# Designing a minibinder for a Pseudomonadaceae acetyltransferase

The site on this acetyltransferase from Pseudomonadaceae mixes hydrophobic side chains, charged groups and exposed loop backbone. A binder must cover nonpolar surface while repaying polar groups for the water it displaces. All structures and binding outcomes here are computational estimates, and none has been measured.

Target sequence: MEPILKLDSARLRMRQWRDDDLPAFARMSADPRVMRYFPKPLSHLESAAMIGRLRGHFAELGFGLWALERKDTGEFIGFTGLHVVGFKAPFTPAVEIGWRLAYDHWGLGFASEAAWTALGCGFERLELKEIVSFTAVNNQPSQKVMQAIGMQQDESGSFDHPNLEDGHPLKPHVLYRISHEQWLKTLKP

Starting binder, 66 residues: DESAVERFEKLFERLLREGMSPARAWFEILKLYQKYRETDKDPKQNKSVRKFLQRYRDWFDFDEFR

Here is the predicted structure of the unmutated complex.
């Protein structure tokens, strides 16, 4: 299997991370509006370490969370892609789809656009049969993206995130799924 | 006679001997497990293959990004 180092959507280049992405990525990762549904914002050092781990996923598996660049401005705006789930839960082992955008680029359909492109890659190029996504139950913006790309909530699959302590407001999570067959149906409604 | 776990273990070892990295070999087995789970409804064998995959998953450092 050849590495999938880049993808394209209508408005976005989905590309490999660059060292000069760090200032913008650290800024968005410190933004409480972006990080509202994550345990805490990232420090600059933590942001750099995360880019390193995301590059590592590409190096090991040939796919990952692509850096997003707007074609019209050349700006880095966040990331979207596929990742092996990093914890153990009843639905794992699994490949998840995820995204995070700088706040100024919300509301323009970029997450859905990039996520839709990533789903096609996962099903057609990686030959996956299922892709999942999950988030805190109160994260409505991300759930809207999951729904927009054709994922369906698995209500019996709701779970408490194992890496958060009991009582943490973000601990309850919802699970969404999409199978290869379901994805094909969204191509031909 | 030969369990699904034994077949996947043999394939994993063969892929490594052929020069595939451990992470890529594990991912190829994950894809086969997804197909196996879709077509084989035997919960005992599915559980065993899942445990095999999770056991070797700890070989790789896939930290949560969320």
């Amino acid at each position: 299997m050849e590495p999938i180092l880049k993808l394209d959507s209508a408005r976005l280049r989905m590309r490999q991370w660059r060292d000069d992405d760090l200032p913008a990525f650290a800024r968005m990762s410190a933004d409480p509006r972006v990080m509202r549904y994550f345990p805490k914002p990232l420090s600059h050092l933590e942001s750099a370490a995360m880019i390193g781990r995301l590059r590592g996923h590409f190096a090991e598996l040939g796919f990952g969370l692509w850096a997003l660049e707007r074609k019209d401005t050349g700006e880095f705006i966040g990331f979207t892609g596929l990742h092996v789930v990093g914890f153990k839960a009843p639905f794992t082992p699994a490949v998840e789809i995820g995204w995070r955008l700088a706040y100024d680029h919300w509301g323009l359909g970029f997450a859905s656009e990039a996520a839709w492109t990533a789903l096609g890659c996962g099903f057609e190029r990686l030959e996956l049969k299922e892709i999942v996504s999950f988030t805190a139950v109160n994260n409505q913006p991300s759930q809207k993206v999951m729904q927009a790309i054709g994922m369906q909530q698995d209500e019996s699959g709701s779970f408490d995130h194992p890496n958060l302590e009991d009582g943490h407001p973000l601990k309850p999570h919802v699970l969404y799924r999409i199978s290869h067959e379901q994805w094909l149906k969204t191509l031909k409604p | 006679d030969e369990s699904a776990v034994e077949r996947f273990e043999k394939l994993f070892e063969r892929l490594l001997r052929e020069g595939m990295s451990p992470a890529r070999a594990w991912f190829e087995i994950l894809k086969l497990y997804q197909k196996y789970r879709e077509t084989d409804k035997d919960p005992k064998q599915n559980k065993s293959v899942r445990k095999f995959l999770q056991r070797y998953r700890d070989w790789f450092d896939f930290d949560e990004f969320r």

Each candidate is compared with the parent sequence, the best design up to that point. Mutations always refer to the binder.

## F65V

Binder Phe65, in the C-terminal loop, rests against target Met50, Leu65, Phe79, His83 and Glu96. What happens with a smaller valine?

The candidate ties by the score. Valine keeps target Leu65 and His83 and adds Leu54, suggesting that the ring is dispensable here.

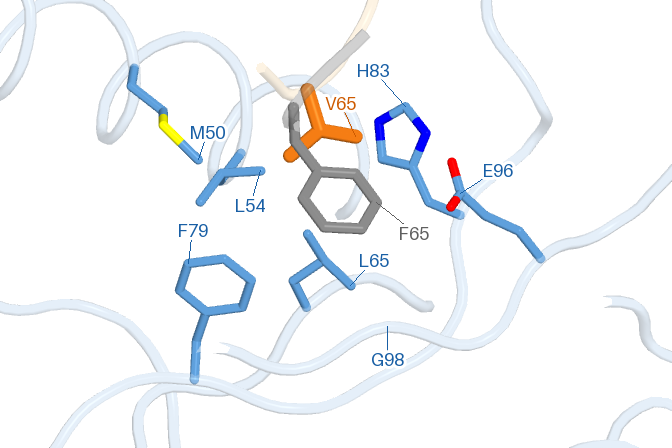
F65V near target Leu54, Leu65 and His83, with the old side chain gray, the new one orange and target residues blue. Each close-up shows one of several predicted models, with close polar atoms joined by dashes; only those that persist from model to model count as bonds in the text.

## R24I

Arg24, in binder helix 2, only grazes target Met1, Glu60 and Leu61. How does isoleucine fare?

It is far inferior by the score, and no reliable complex is predicted. Such faint contacts do not explain the drop, though the binder may need a flexible, charged residue here.

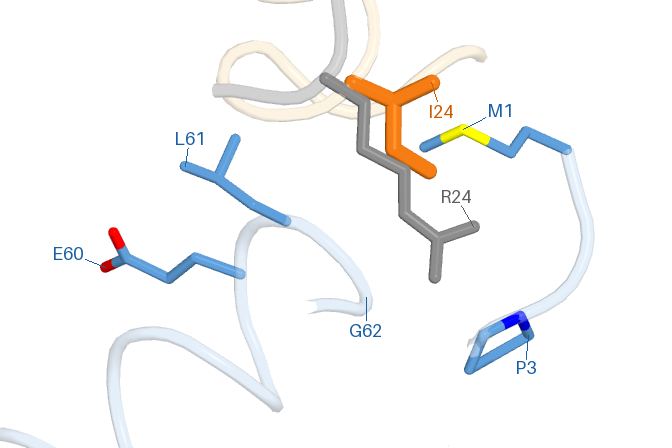
R24I, overlaid on the earlier pose, near target Met1, Glu60 and Leu61.

## L53D

From binder helix 3, Leu53 lies against target Pro93. What does aspartate do?

The candidate underperforms severely in silico, leaving its placement uncertain. Burying a carboxylate against a nonpolar proline ring is probably costly.

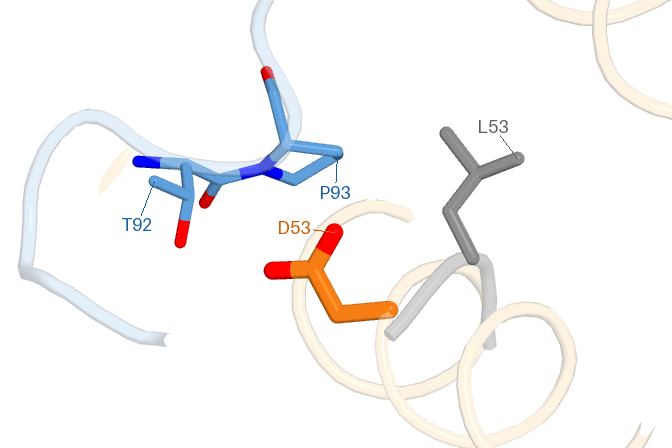
L53D, overlaid on the earlier pose, near target Thr92 and Pro93.

## L30S

Binder Leu30 meets the same target Pro93 from helix 2. How does serine compare?

By the score, it is far inferior. Serine still touches the proline, but binder Arg50 loses hydrogen bonds to the backbone of target Pro90 and Thr92. Leucine's bulk likely helps seat both helices.

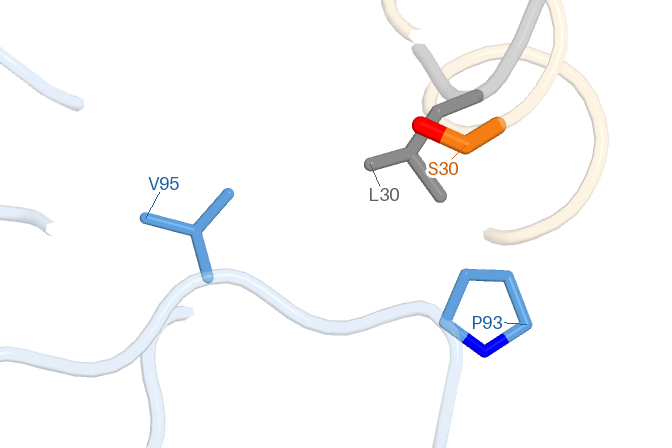
L30S near target Pro93 and Val95.

## F27Y

Phe27, in binder helix 2, nestles among target Leu61, Phe63 and Leu128. What follows from adding a hydroxyl?

The candidate underperforms by a wide margin in silico. Tyrosine keeps those neighbors, but despite gains elsewhere, the binder loses hydrogen bonds to the backbone of target Leu126 and Thr92. The hydroxyl may be hard to accommodate in this hydrophobic patch.

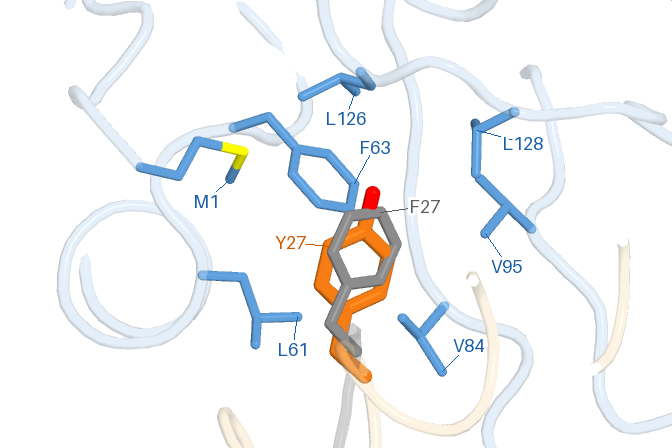
F27Y among target Leu61, Phe63 and Leu128.

## K31G

Binder Lys31, also in helix 2, hydrogen-bonds to the backbone of target Leu126 and leans on Leu128. What if it becomes glycine?

The result is far inferior by the score, with no dependable binding arrangement. Glycine offers neither side-chain interaction and may also loosen the helix.

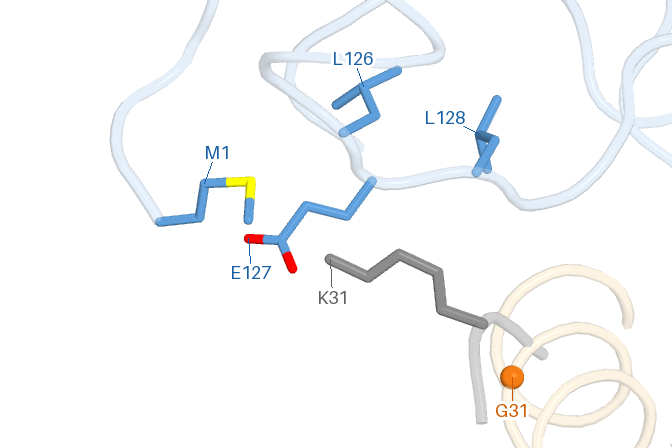
K31G near target Leu126, Glu127 and Leu128.

## R57I

Arg57, in binder helix 3, skims target Val85, Gly86 and Phe87. What does isoleucine change?

This candidate outperforms in silico and becomes the parent sequence. Ile57 settles against target Gly86 and Phe87, and binder Lys35 gains a salt bridge to target Glu127. A compact hydrophobic group probably fits this loop better than a long, charged one.

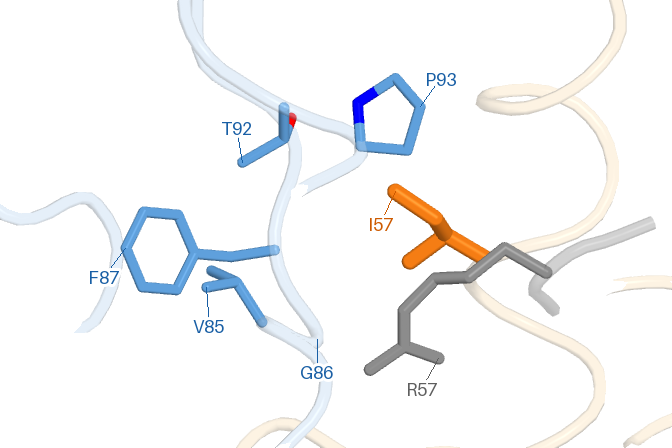
R57I beside target Val85, Gly86 and Phe87.

## Q34W/I57K

Binder Gln34, in helix 2, hydrogen-bonds to the backbone of target Lys129 and Glu130, while Ile57 covers target Gly86 and Phe87. How do tryptophan and lysine perform together?

The pair is far inferior by the score. Trp34 contacts target Leu128 and Lys129 without those hydrogen bonds, and Lys57 hardly reaches its loop. Either loss could be responsible.

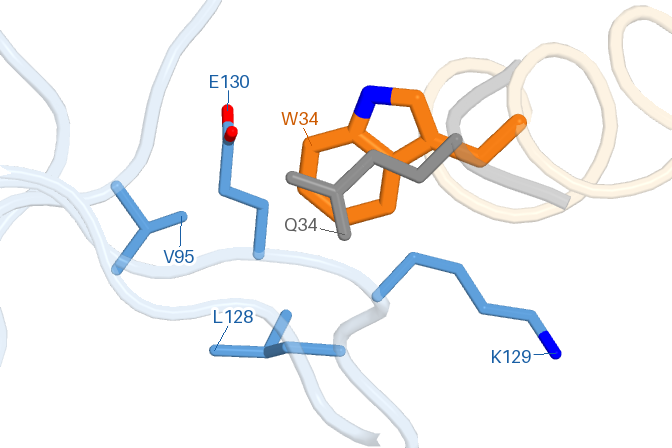
Q34W near target Leu128, Lys129 and Glu130.

## E38G/F65L

Binder Glu38, in helix 2, touches target Lys129, while Phe65 has no persistent contact in this parent sequence. What do glycine and leucine bring?

Together they underperform in silico. Leu65 reaches target Leu65 and His83, and its backbone bonds to target Arg100. Gly38 makes no lasting contact, however, and binder Lys35 loses its salt bridge. Weakened helix 2 contacts are a plausible cause, but neither mutation is isolated.

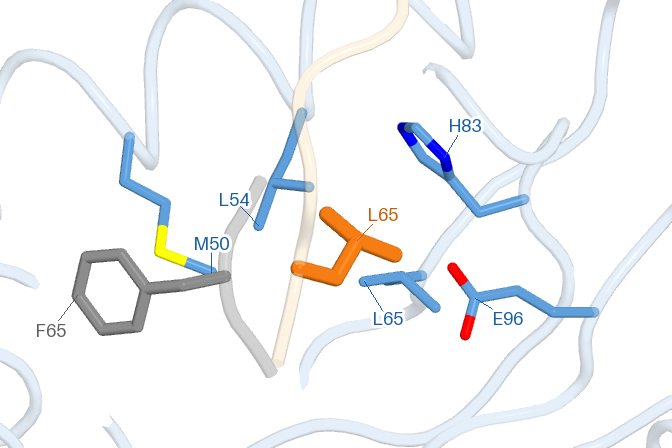
F65L, with the old binder overlaid on the new pose, near target Leu65 and His83.

## R50Q

Arg50, in binder helix 3, hydrogen-bonds to the backbone of target Ala89, Pro90 and Thr92. How does glutamine compare?

It is superior by the score and joins R57I in the parent sequence. Gln50 retains the bonds to target Pro90 and Thr92. Its neutral amide may reach them with a smaller cost for shedding water.

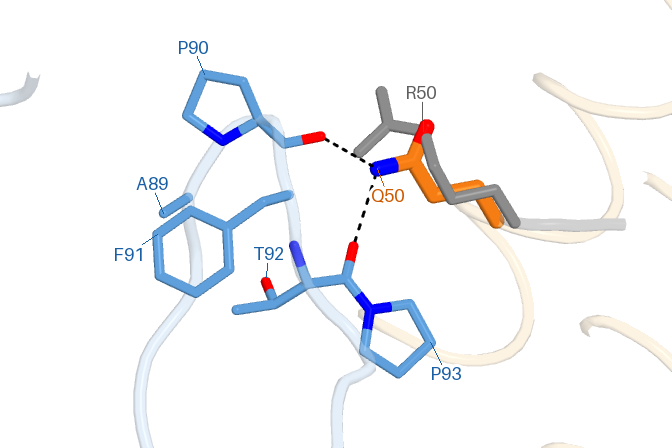
R50Q beside target Ala89, Pro90 and Thr92.

## F62E

Binder Phe62, in the terminal loop, lies on target His57, Leu61 and Val84. What happens with glutamate?

The score is essentially unchanged, and the parent sequence stays. Glu62 hydrogen-bonds to target His83, while binder Phe60 takes over target Leu61 and Val84, probably compensating for the missing ring.

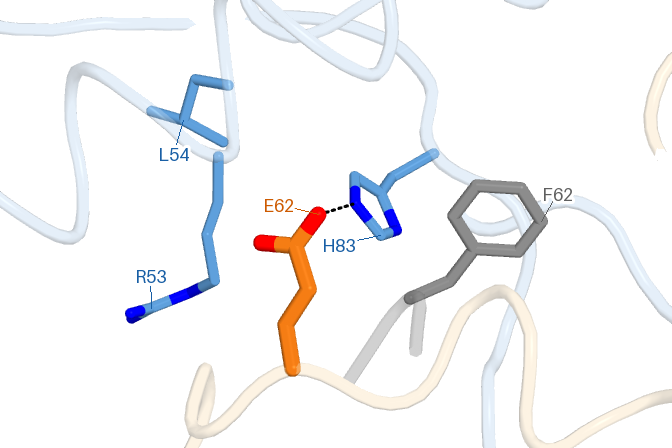
F62E, with the old binder overlaid on the new pose, near target Arg53, Leu54 and His83.

## S21D/D58Q

Binder loop residue Ser21 brushes target Glu60, and Asp58 in helix 3 forms a salt bridge with target Lys88. What is the effect of mutating both?

The candidate holds level in silico and is not kept. Asp21 brings a like charge near target Glu60, and Gln58 gives up the bridge. New contacts from binder Phe27 and Phe65 may offset these costs.

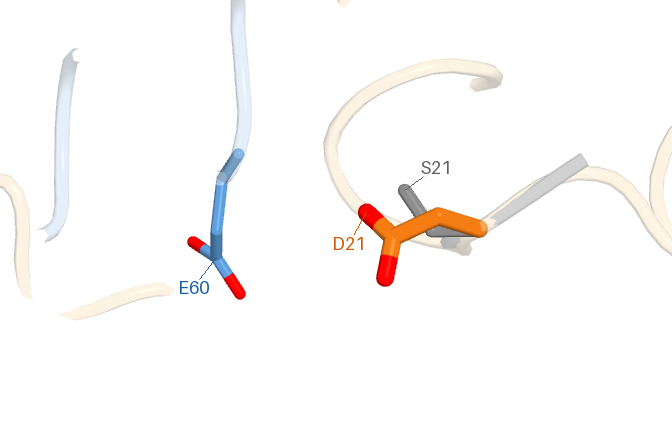
S21D near target Glu60.

## F62W

Binder Phe62 still covers target His57, Leu61 and Val84. What does a larger ring do?

Tryptophan is equivalent by the score. It touches the same three residues, so the extra bulk apparently adds little.

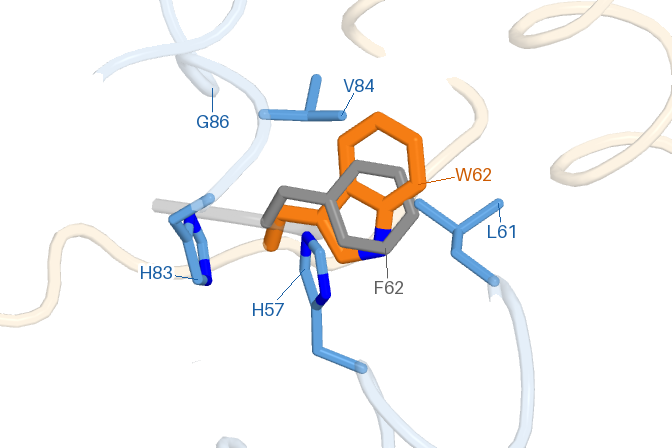
F62W near target His57, Leu61 and Val84.

## Q50N

Binder Gln50 bonds to the backbone of target Pro90 and Thr92. What if its side chain is one carbon shorter?

Asparagine underperforms in silico. Only the bond to target Thr92 survives, suggesting that the amide needs glutamine's reach.

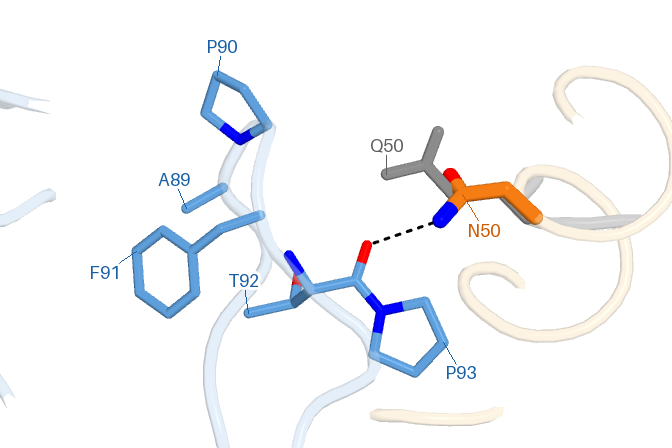
Q50N beside target Pro90 and Thr92.

## F65D/R66F

Binder Phe65 now touches target Phe38, while terminal Arg66 has no stable partner. What comes of aspartate at 65 and phenylalanine at 66?

The candidate matches the parent sequence by the score and is set aside. Phe66 enters a pocket formed by target Leu65, Phe79, His83, Glu96 and Gly98. Asp65 makes a backbone bond to target Arg100 but loses Phe38, so gains and losses may cancel.

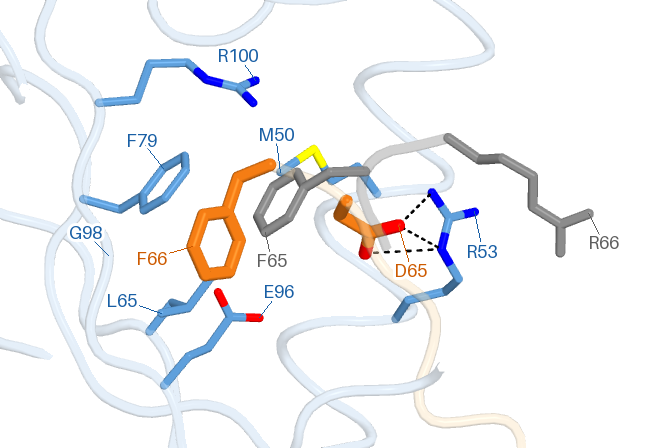
F65D/R66F, with the old binder overlaid on the new pose, near target Leu65, Phe79 and Arg100.

## F62D/R66F

Binder Phe62 rests on target His57, Leu61 and Val84, and Arg66 remains unengaged. How does this pairing fare?

It outperforms in silico, and both mutations enter the parent sequence. Asp62 hydrogen-bonds to target His83, while Phe66 contacts target Met50, Leu54, Leu65, Phe79, His83 and Glu96. Since F62E and F65D/R66F each tie, the gain may depend on this combination, with Phe65 retained.

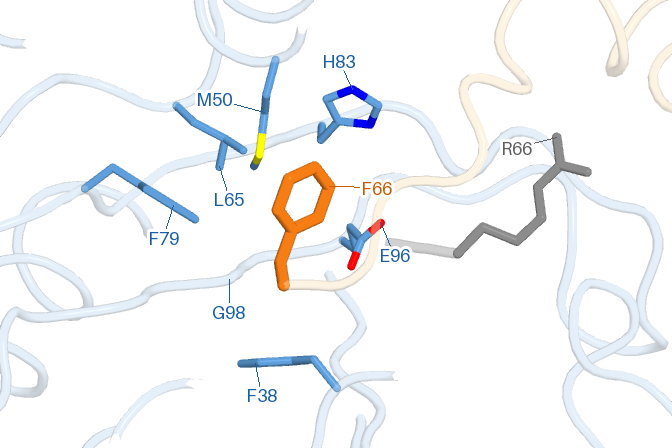
R66F, with the old binder overlaid on the new pose, near target Met50, Leu65, Phe79 and His83.

## R24K

Binder Arg24 sits at the fringe of target Glu60 and Leu61. What does lysine change?

The two are comparable in silico, so arginine stays. Lys24 rests against target Glu60. Given the isoleucine result, length or positive charge seems to matter here.

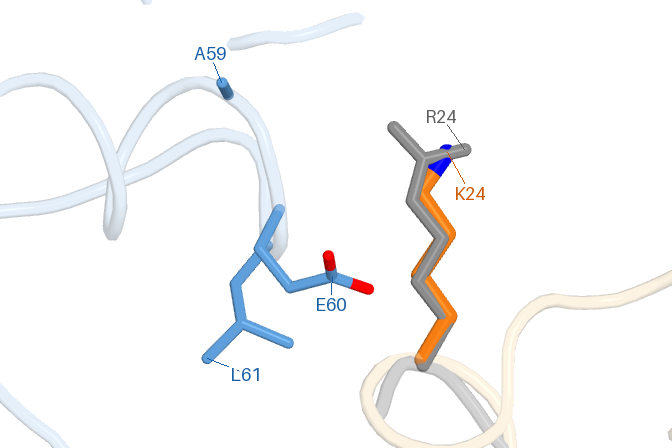
R24K near target Glu60 and Leu61.

## What this target wants

The best design carries R50Q/R57I/F62D/R66F. It is far superior to the start by the score, and its interface is predicted with confidence.

Final binder: DESAVERFEKLFERLLREGMSPARAWFEILKLYQKYRETDKDPKQNKSVQKFLQRYIDWFDDDEFF

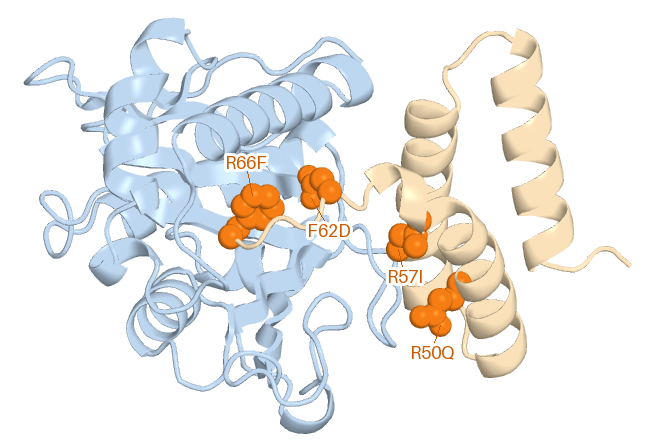
The final complex, with the target pale blue, the binder pale orange and mutated side chains as orange spheres.

The predictions favor a hydrophobic center: binder Phe27 against target Phe63 and Leu128, Leu30 and Leu53 on target Pro93, and Ile57 along target Gly86 and Phe87. Around it, they favor polar side chains long enough to reach the target's backbone, namely binder Lys31, Gln50 and probably Gln34.

The binder's tail is more tolerant. Its best modelled arrangement pairs Asp62 with target His83, keeps Phe65, and places Phe66 in the pocket around target Leu65 and Phe79.

The predictions argue against polar replacements at binder positions 27, 30 and 53, glycine at 31, and a shortened amide at 50. They also favor arginine or lysine over isoleucine at 24, however slight its contacts appear.